# Design review: a minibinder for a bacterial 4-oxalocrotonate tautomerase-like protein

A phenylalanine marks the site on this bacterial 4-oxalocrotonate tautomerase-like domain-containing protein, lying amid short loops and a long helix. All structures and binding outcomes here are computed, not measured.

Target sequence: MPMIDVYATAGTFTDPHGLARSLADAVMAVEQVPDIAMFRKNTAAFVHELPSGAISNVDGDRDYVRVQVLTNAGALDRGKQIEVVRQLTDLIAEAGVPAERVWVLLTEAPEGGWGLEGHAHTNAELVAAARAELSAHRADAGR

Starting binder, 87 residues: MSAEERARVAAAVAKIEEQLAEIRELIRQLLASGEPVPFNQLILQLLVEYAAEAGKRGLISAEEAYAFLVKAKEQLERELEEQRRRQ

This is the structural model for those sequences.
């Protein structure tokens, strides 16, 4: 269910929507959750196109790209964290930004801090909803 | 299905059920710690239940399902050991 935010100067990417979808697909694949509507609908990426000069590091460089990945608490173990950073850096690099100018930062919502449809979900509540959807799929398949 | 095939499937189903019982116990221990359970561990429990059912119904081979359950159990054992070290 990760939410992915990419911050880049306007014009950096020729296909921002295609990039956003590729990032969401990659993170969901590394997370290894079931391929069900709940996870597909709620795994998303946002490309924030900023005005020229709105980005700076301490040295005044303007051409960095930041990718922030927000996950459920404990969604990614250490091996998956390494893999997400590698894959997302590669996808941004394929889109034309040198890897040395890419930041990929991983963050977690606190347990119980996942708001969907006005409800702050715990991990247990989210997995219970996923179980219910999988059970409905099996009932439909048996029909 | 031949009698031989039915016996092979029944043996594979029995192995799957044994692994499920061990995995359920590992999840119970993680939940009993009183700390929030990581999302990936609750998802792994869900995937295990799904894979076991698919293997028992022949939607995937029972041997593929069993191999996945063995890997999942090993991962849960490592996570439980790591959790204990942090406490």
């Amino acid at each position: 269910m990760p939410m992915i935010d990419v911050y880049a100067t306007a014009g950096t990417f020729t296909d921002p929507h295609g990039l956003a979808r590729s990032l969401a697909d990659a993170v969901m694949a590394v997370e290894q959750v079931p391929d069900i509507a709940m996870f597909r609908k709620n795994t998303a990426a946002f490309v924030h196109e900023l005005p020229s000069g709105a980005i700076s590091n301490v040295d005044g460089d303007r051409d960095y790209v930041r990718v922030q990945v927000l996950t459920n608490a404990g969604a990614l173990d250490r091996g998956k964290q390494i893999e997400v950073v590698r894959q997302l850096t590669d996808l941004i690099a394929e889109a034309g930004v040198p890897a040395e100018r890419v930041w990929v930062l991983l963050t977690e919502a606190p347990e119980g801090g996942w708001g969907l449809e006005g409800h702050a979900h715990t991990n247990a509540e989210l997995v219970a909803a996923a179980r219910a959807e999988l059970s409905a799929h099996r009932a439909d398949a048996g029909r | 299905m031949s009698a031989e095939e039915r016996a092979r499937v029944a043996a594979a189903v029995a192995k799957i059920e044994e692994q499920l019982a061990e995995i359920r116990e590992l999840i119970r221990q993680l939940l009993a710690s009183g700390e929030p359970v990581p999302f990936n561990q609750l998802i792994l429990q869900l995937l295990v239940e799904y894979a076991a059912e698919a293997g028992k119904r022949g939607l995937i081979s029972a041997e593929e399902a069993y191999a996945f359950l063995v890997k999942a159990k090993e991962q849960l054992e490592r996570e439980l050991e790591e959790q204990r070290r942090r406490q």

Binder Phe39 and Ile43 both meet that residue, target Phe39, while the binder's second helix continues along the target helix toward Arg138. Each step changes the reference, the best binder so far.

Step 1. Following Asn40Leu/Leu42Glu/Ile43Met/Glu79Asp, the complex shows severely impaired predicted binding. No reliable pose emerges. In the reference, binder Leu42 lies against target Asn123, Ala124 and Val127, so glutamate may be burying a charge, though the other changes could contribute.

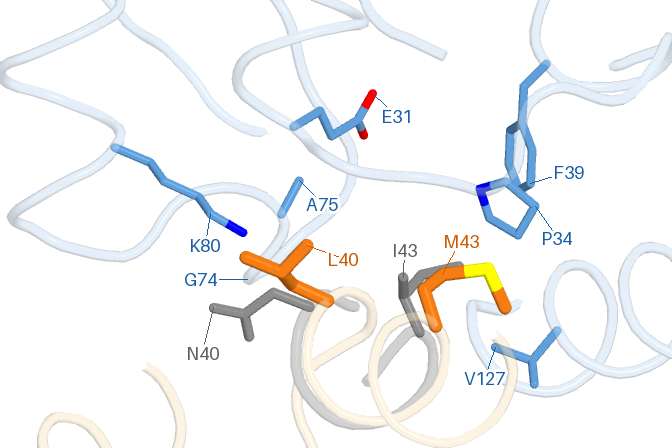
Ile43Met and Asn40Leu near target Pro34, Phe39 and Gly74, with old side chains gray, new ones orange and target residues blue. Dashes in these pictures mark polar contacts in a single prediction; the text goes by what most predictions agree on, which may be fewer bonds.

Step 2. With Glu49Pro/Glu53Met, predicted binding gets much worse. The binder's placement becomes uncertain. Its Glu49 normally forms a salt bridge with target Arg131, and its Glu53 touches target Arg138. Both charges disappear, and proline probably distorts the helix too.

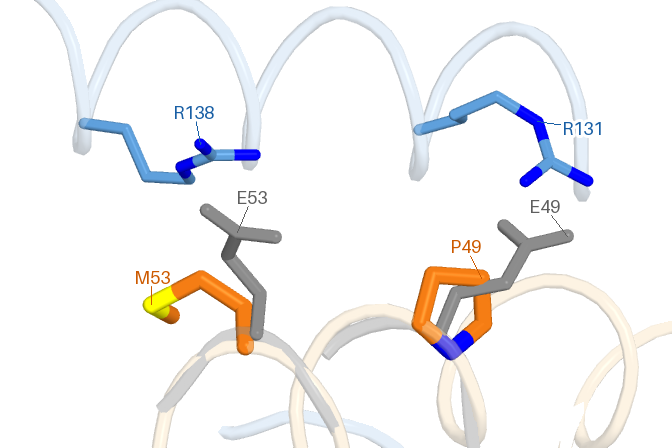
Glu53Met and Glu49Pro, overlaid on the earlier pose, with target Arg131 and Arg138.

Step 3. For the Glu79Asp variant, the interface is predicted to bind better. Binder Glu79 sits near the similarly charged target Asp77, whereas the shorter aspartate makes no lasting contact. Relief of repulsion is the likely explanation. This design becomes the reference.

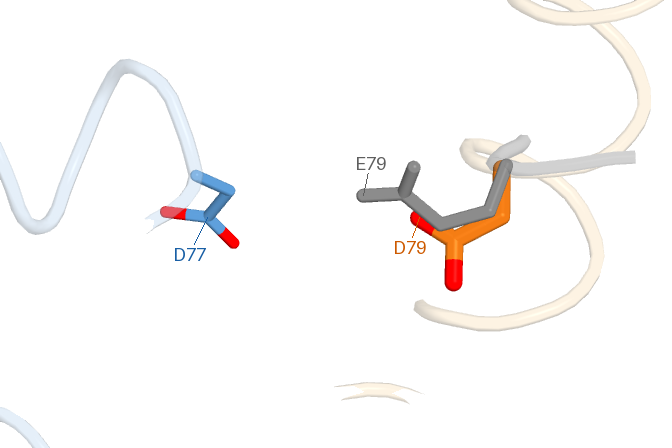
Glu79Asp with target Asp77.

Step 4. As a result of Pro38Gly/Phe39His/Leu42Asn/Ile43Thr, much predicted affinity is lost. The model cannot settle on a pose. In the reference, binder Phe39 nestles among target Phe39, Asn72, Ala75, Asn123, Leu126 and Val127, with binder Leu42 and Ile43 also reaching Val127. Smaller, more polar replacements probably cover this largely greasy patch poorly, and glycine may loosen the loop beside target Gly74.

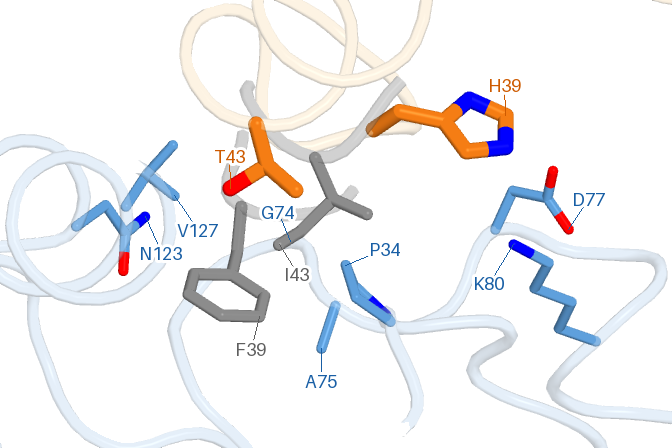
Phe39His and Ile43Thr, overlaid on the earlier pose, near target Pro34, Ala75, Asn123 and Val127.

Step 5. Calculations indicate that Phe39Tyr/Asn40Lys/Leu46Phe/Glu49Phe strongly disfavors complex formation. No dependable arrangement is found. Extra bulk may crowd the pocket around binder Phe39, or the spot where binder Leu46 meets target Val127, Ala130, Arg131 and Leu134. The salt-bridging glutamate also goes, so the cause is unresolved.

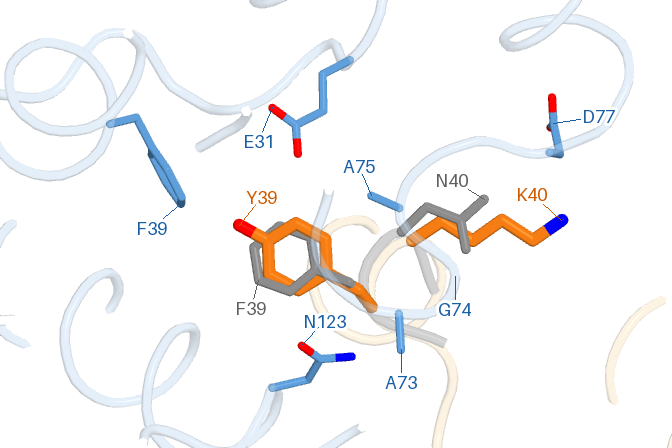
Phe39Tyr and Asn40Lys near target Phe39, Ala73, Gly74 and Asn123.

Step 6. With Val37Thr/Asn40Ile/Leu46Asp/Arg57Gln, predicted binding deteriorates sharply. The pose is again unreliable. Aspartate puts a charge where binder Leu46 covers nonpolar target surface, a plausible cost. Any benefit from removing binder Arg57, which lies near the likewise positive target Arg138, is hidden.

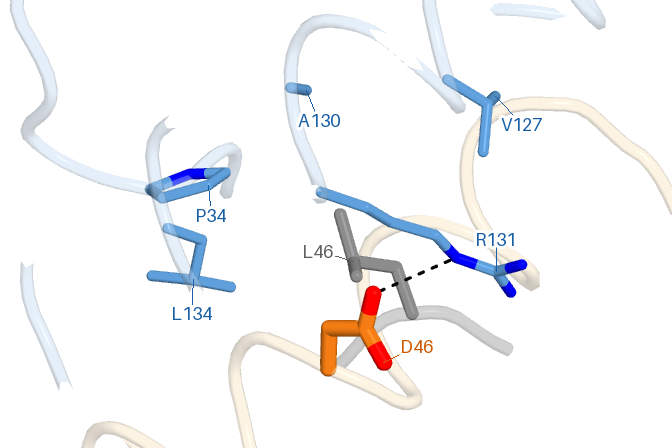
Leu46Asp with target Val127, Ala130, Arg131 and Leu134.

Step 7. Following Ile43Gln/Glu49Phe/Glu53Arg/Arg57Lys, the modelled complex shows greatly impaired binding. Its geometry is uncertain. Polar glutamine replaces binder Ile43 against target Val33, Pro34, Phe39 and Val127. Target Arg131 also loses its acidic partner and target Arg138 faces another positive charge, and any of these could matter.

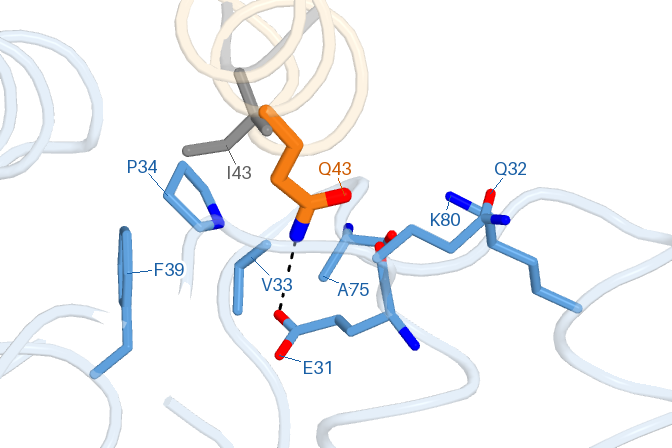
Ile43Gln near target Val33, Pro34 and Phe39.

Step 8. When it comes to Pro38Arg/Phe39His/Leu46Phe/Glu49Lys, predicted binding gets far worse. No trustworthy pose results. Lysine would turn the attraction to target Arg131 into repulsion, but the simultaneous changes to the binder's hydrophobic contacts prevent singling it out.

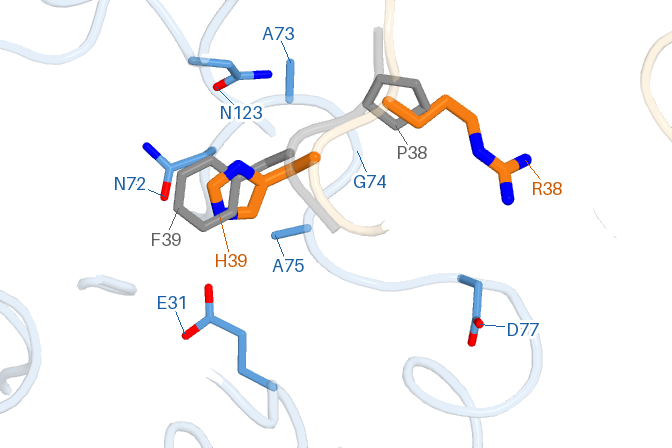
Phe39His and Pro38Arg, overlaid on the earlier pose, near target Asn72, Gly74 and Asn123.

Step 9. The Tyr50Phe/Ala54Glu variant is predicted to bind better. Binder Phe50 keeps the tyrosine's contacts with target Leu134 and Arg138 and adds Ser135. Binder Glu54 rests against target Arg138 and forms a salt bridge that alanine cannot offer. Either change may supply the gain, and both enter the reference.

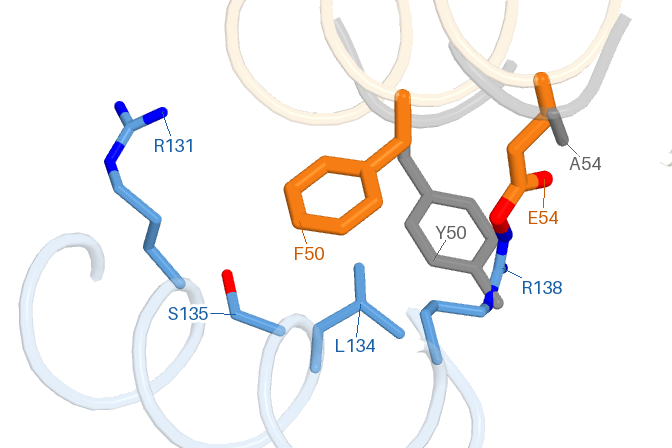
Tyr50Phe and Ala54Glu with target Leu134, Ser135 and Arg138.

Step 10. With Lys15Arg, predicted affinity is essentially neither gained nor lost. This position in the binder's first helix keeps its charge and makes no persistent target contact in either form. The reference stands.

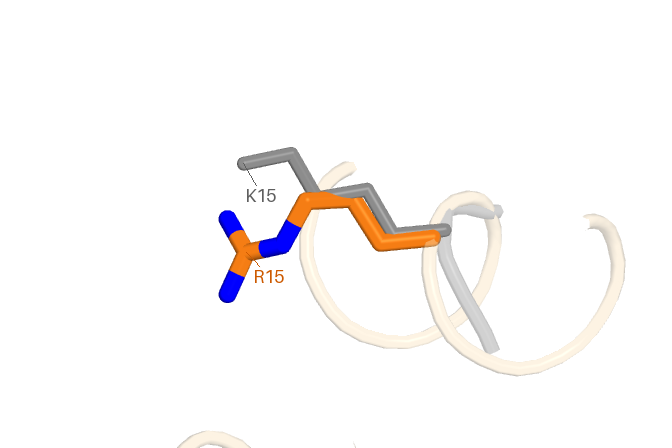
Lys15Arg, with no target residue near enough to show.

Step 11. Calculations indicate that Leu76Phe is roughly neutral toward complex formation. Neither side chain, on the binder's third helix, steadily engages the target, so the ring seems to add nothing. The change is not kept.

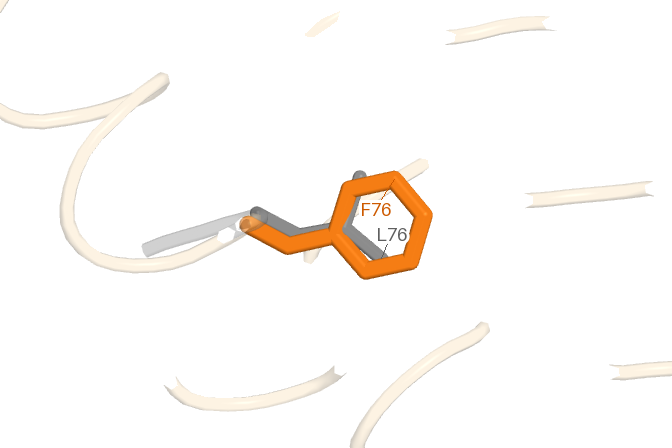
Leu76Phe, with no target residue close by.

Step 12. With Leu31Arg/Asn40Gly/Lys71Gln/Gln75Leu, predicted binding improves. Binder Gly40 keeps the backbone hydrogen bond to target Gly74 while shedding the asparagine's packing against target Gly74 and Ala75. Binder position 75 loses a glancing contact with target Asp77, and positions 31 and 71 stay off the interface. Glycine may ease the approach to the loop, but the contacts do not establish a cause. All four changes carry forward.

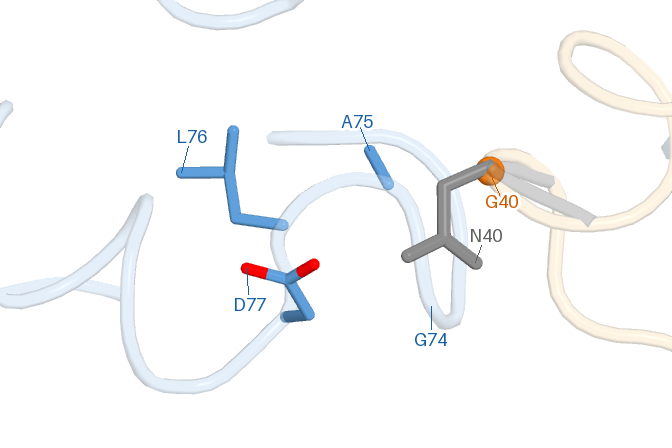
Asn40Gly beside target Gly74, Ala75, Leu76 and Asp77.

Step 13. Following Lys15Arg/Leu75Gln, the complex shows about the same predicted binding. Binder Gln75 again grazes target Asp77, and binder Arg15 remains out of contact. Since Lys15Arg alone is neutral, position 75 probably contributes little to the preceding gain. The reference is retained.

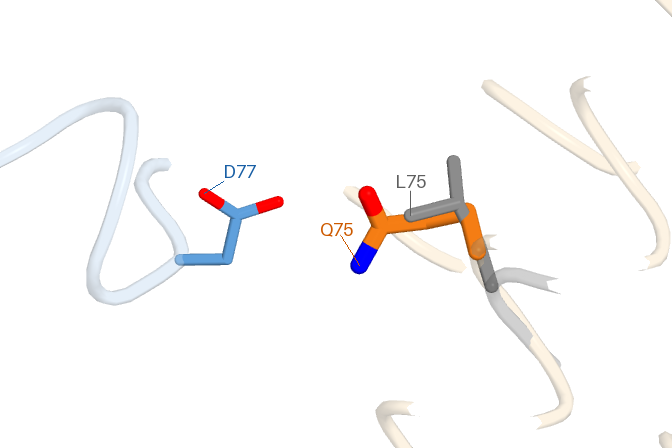
Leu75Gln with target Asp77.

Step 14. When it comes to Val37Phe, predicted binding gets worse. Binder Val37 makes a backbone hydrogen bond to target Asn123, whereas phenylalanine only brushes target Glu111 and Asn123. The larger side chain may move the binder loop out of bonding position. Valine stays.

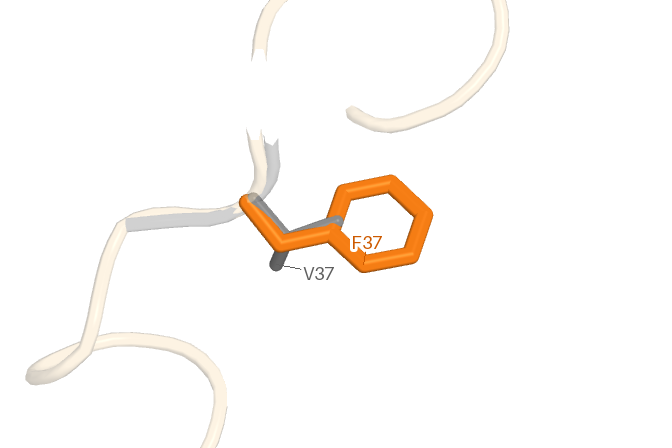
Val37Phe, with no target residue close enough to draw.

Step 15. The Ile43Phe variant is predicted to bind much worse. The ring still touches target Val33, Pro34, Phe39 and Val127 and even adds Ala130, so lost contacts do not explain the drop. Shape may be the issue, since methionine, threonine and glutamine here also appear only in much weaker predicted designs, albeit alongside other changes.

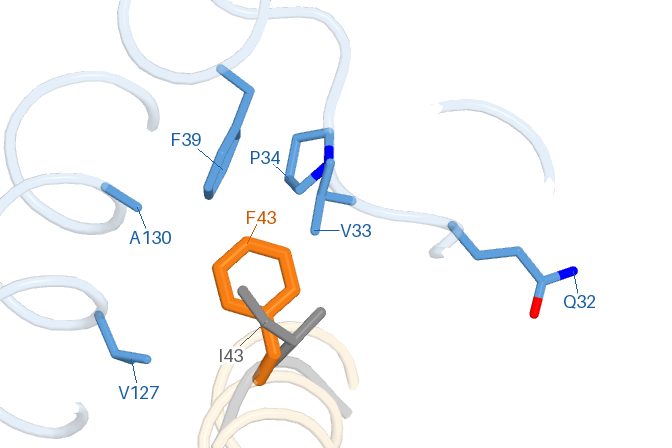
Ile43Phe among target Val33, Pro34, Phe39, Val127 and Ala130.

Step 16. As a result of Glu49Tyr, a large share of predicted affinity is lost. This change alone leaves no credible pose. Tyrosine cannot form the salt bridge to target Arg131, suggesting that the bridge matters greatly. That fits the earlier results with proline, phenylalanine and lysine here.

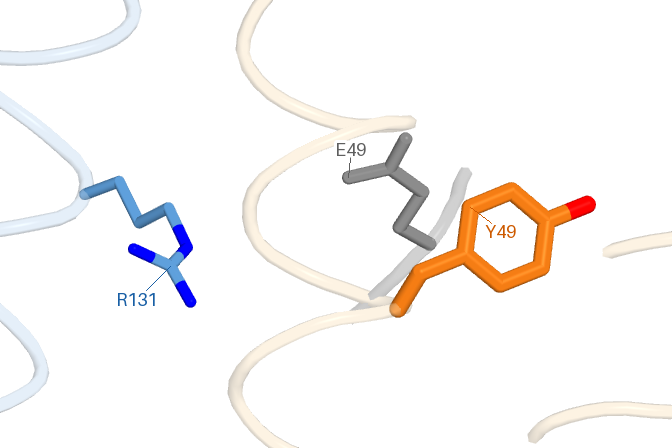
Glu49Tyr with target Arg131.

Step 17. Calculations indicate that Leu46Ala strongly disfavors complex formation. Binder Leu46 covers target Val127, Ala130 and Arg131, while alanine scarcely reaches Val127. The pose shifts, and the binder loses its Val37 bond to target Asn123, its Pro38 contact with target Gly74 and its Phe39 contact with target Asn72. Binder Pro38 now meets target Lys80, binder Leu44 meets target Pro34, and binder Glu35 approaches the like-charged target Asp77. Leucine apparently holds the helix in register, a role that the earlier phenylalanine and aspartate may also fill poorly.

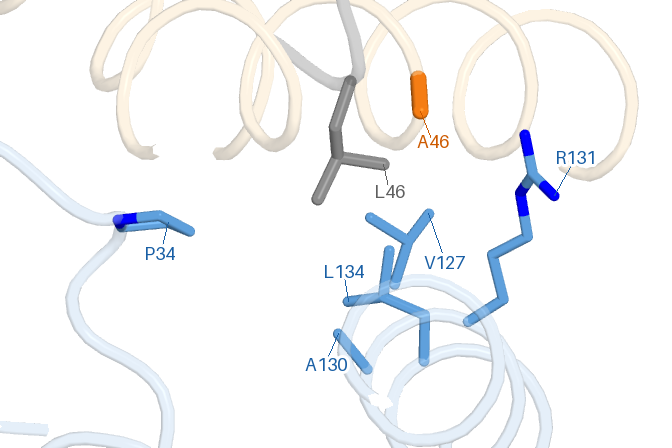
Leu46Ala with target Val127, Ala130, Arg131 and Leu134.

The best design is the reference from step 12, carrying Leu31Arg/Asn40Gly/Tyr50Phe/Ala54Glu/Lys71Gln/Gln75Leu/Glu79Asp. Its interface is confidently modelled, and it is predicted to bind far better than the starting binder.

Final sequence: MSAEERARVAAAVAKIEEQLAEIRELIRQLRASGEPVPFGQLILQLLVEFAAEEGKRGLISAEEAYAFLVQAKELLERDLEEQRRRQ

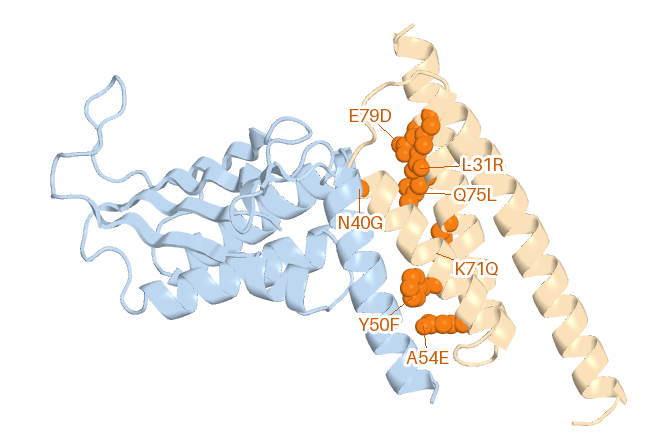
The final complex, with the target pale blue, the binder pale orange and side chains that differ from the start as orange spheres.

For this target, the predictions favor a closely fitted hydrophobic face. Binder Phe39, Leu42, Ile43 and Leu46 surround target Val127, with Ile43 and Leu47 covering target Pro34. Ile43 and Leu46 have direct support from single changes, while Phe39 and Leu42 are altered only in combinations. Nearby, the favored design keeps valine at 37, proline at 38 and glycine at 40, with backbone hydrogen bonds to target Asn123, Ala73 and Gly74.

Farther along, the predictions favor acids facing the target's arginines, above all binder Glu49 at Arg131, and also Glu54 at Arg138 together with Phe50 against target Leu134. They argue against aromatic bulk at binder 37 or 43, shrinking binder 46, losing the acid at binder 49, and a long acidic side chain at binder 79 reaching toward target Asp77.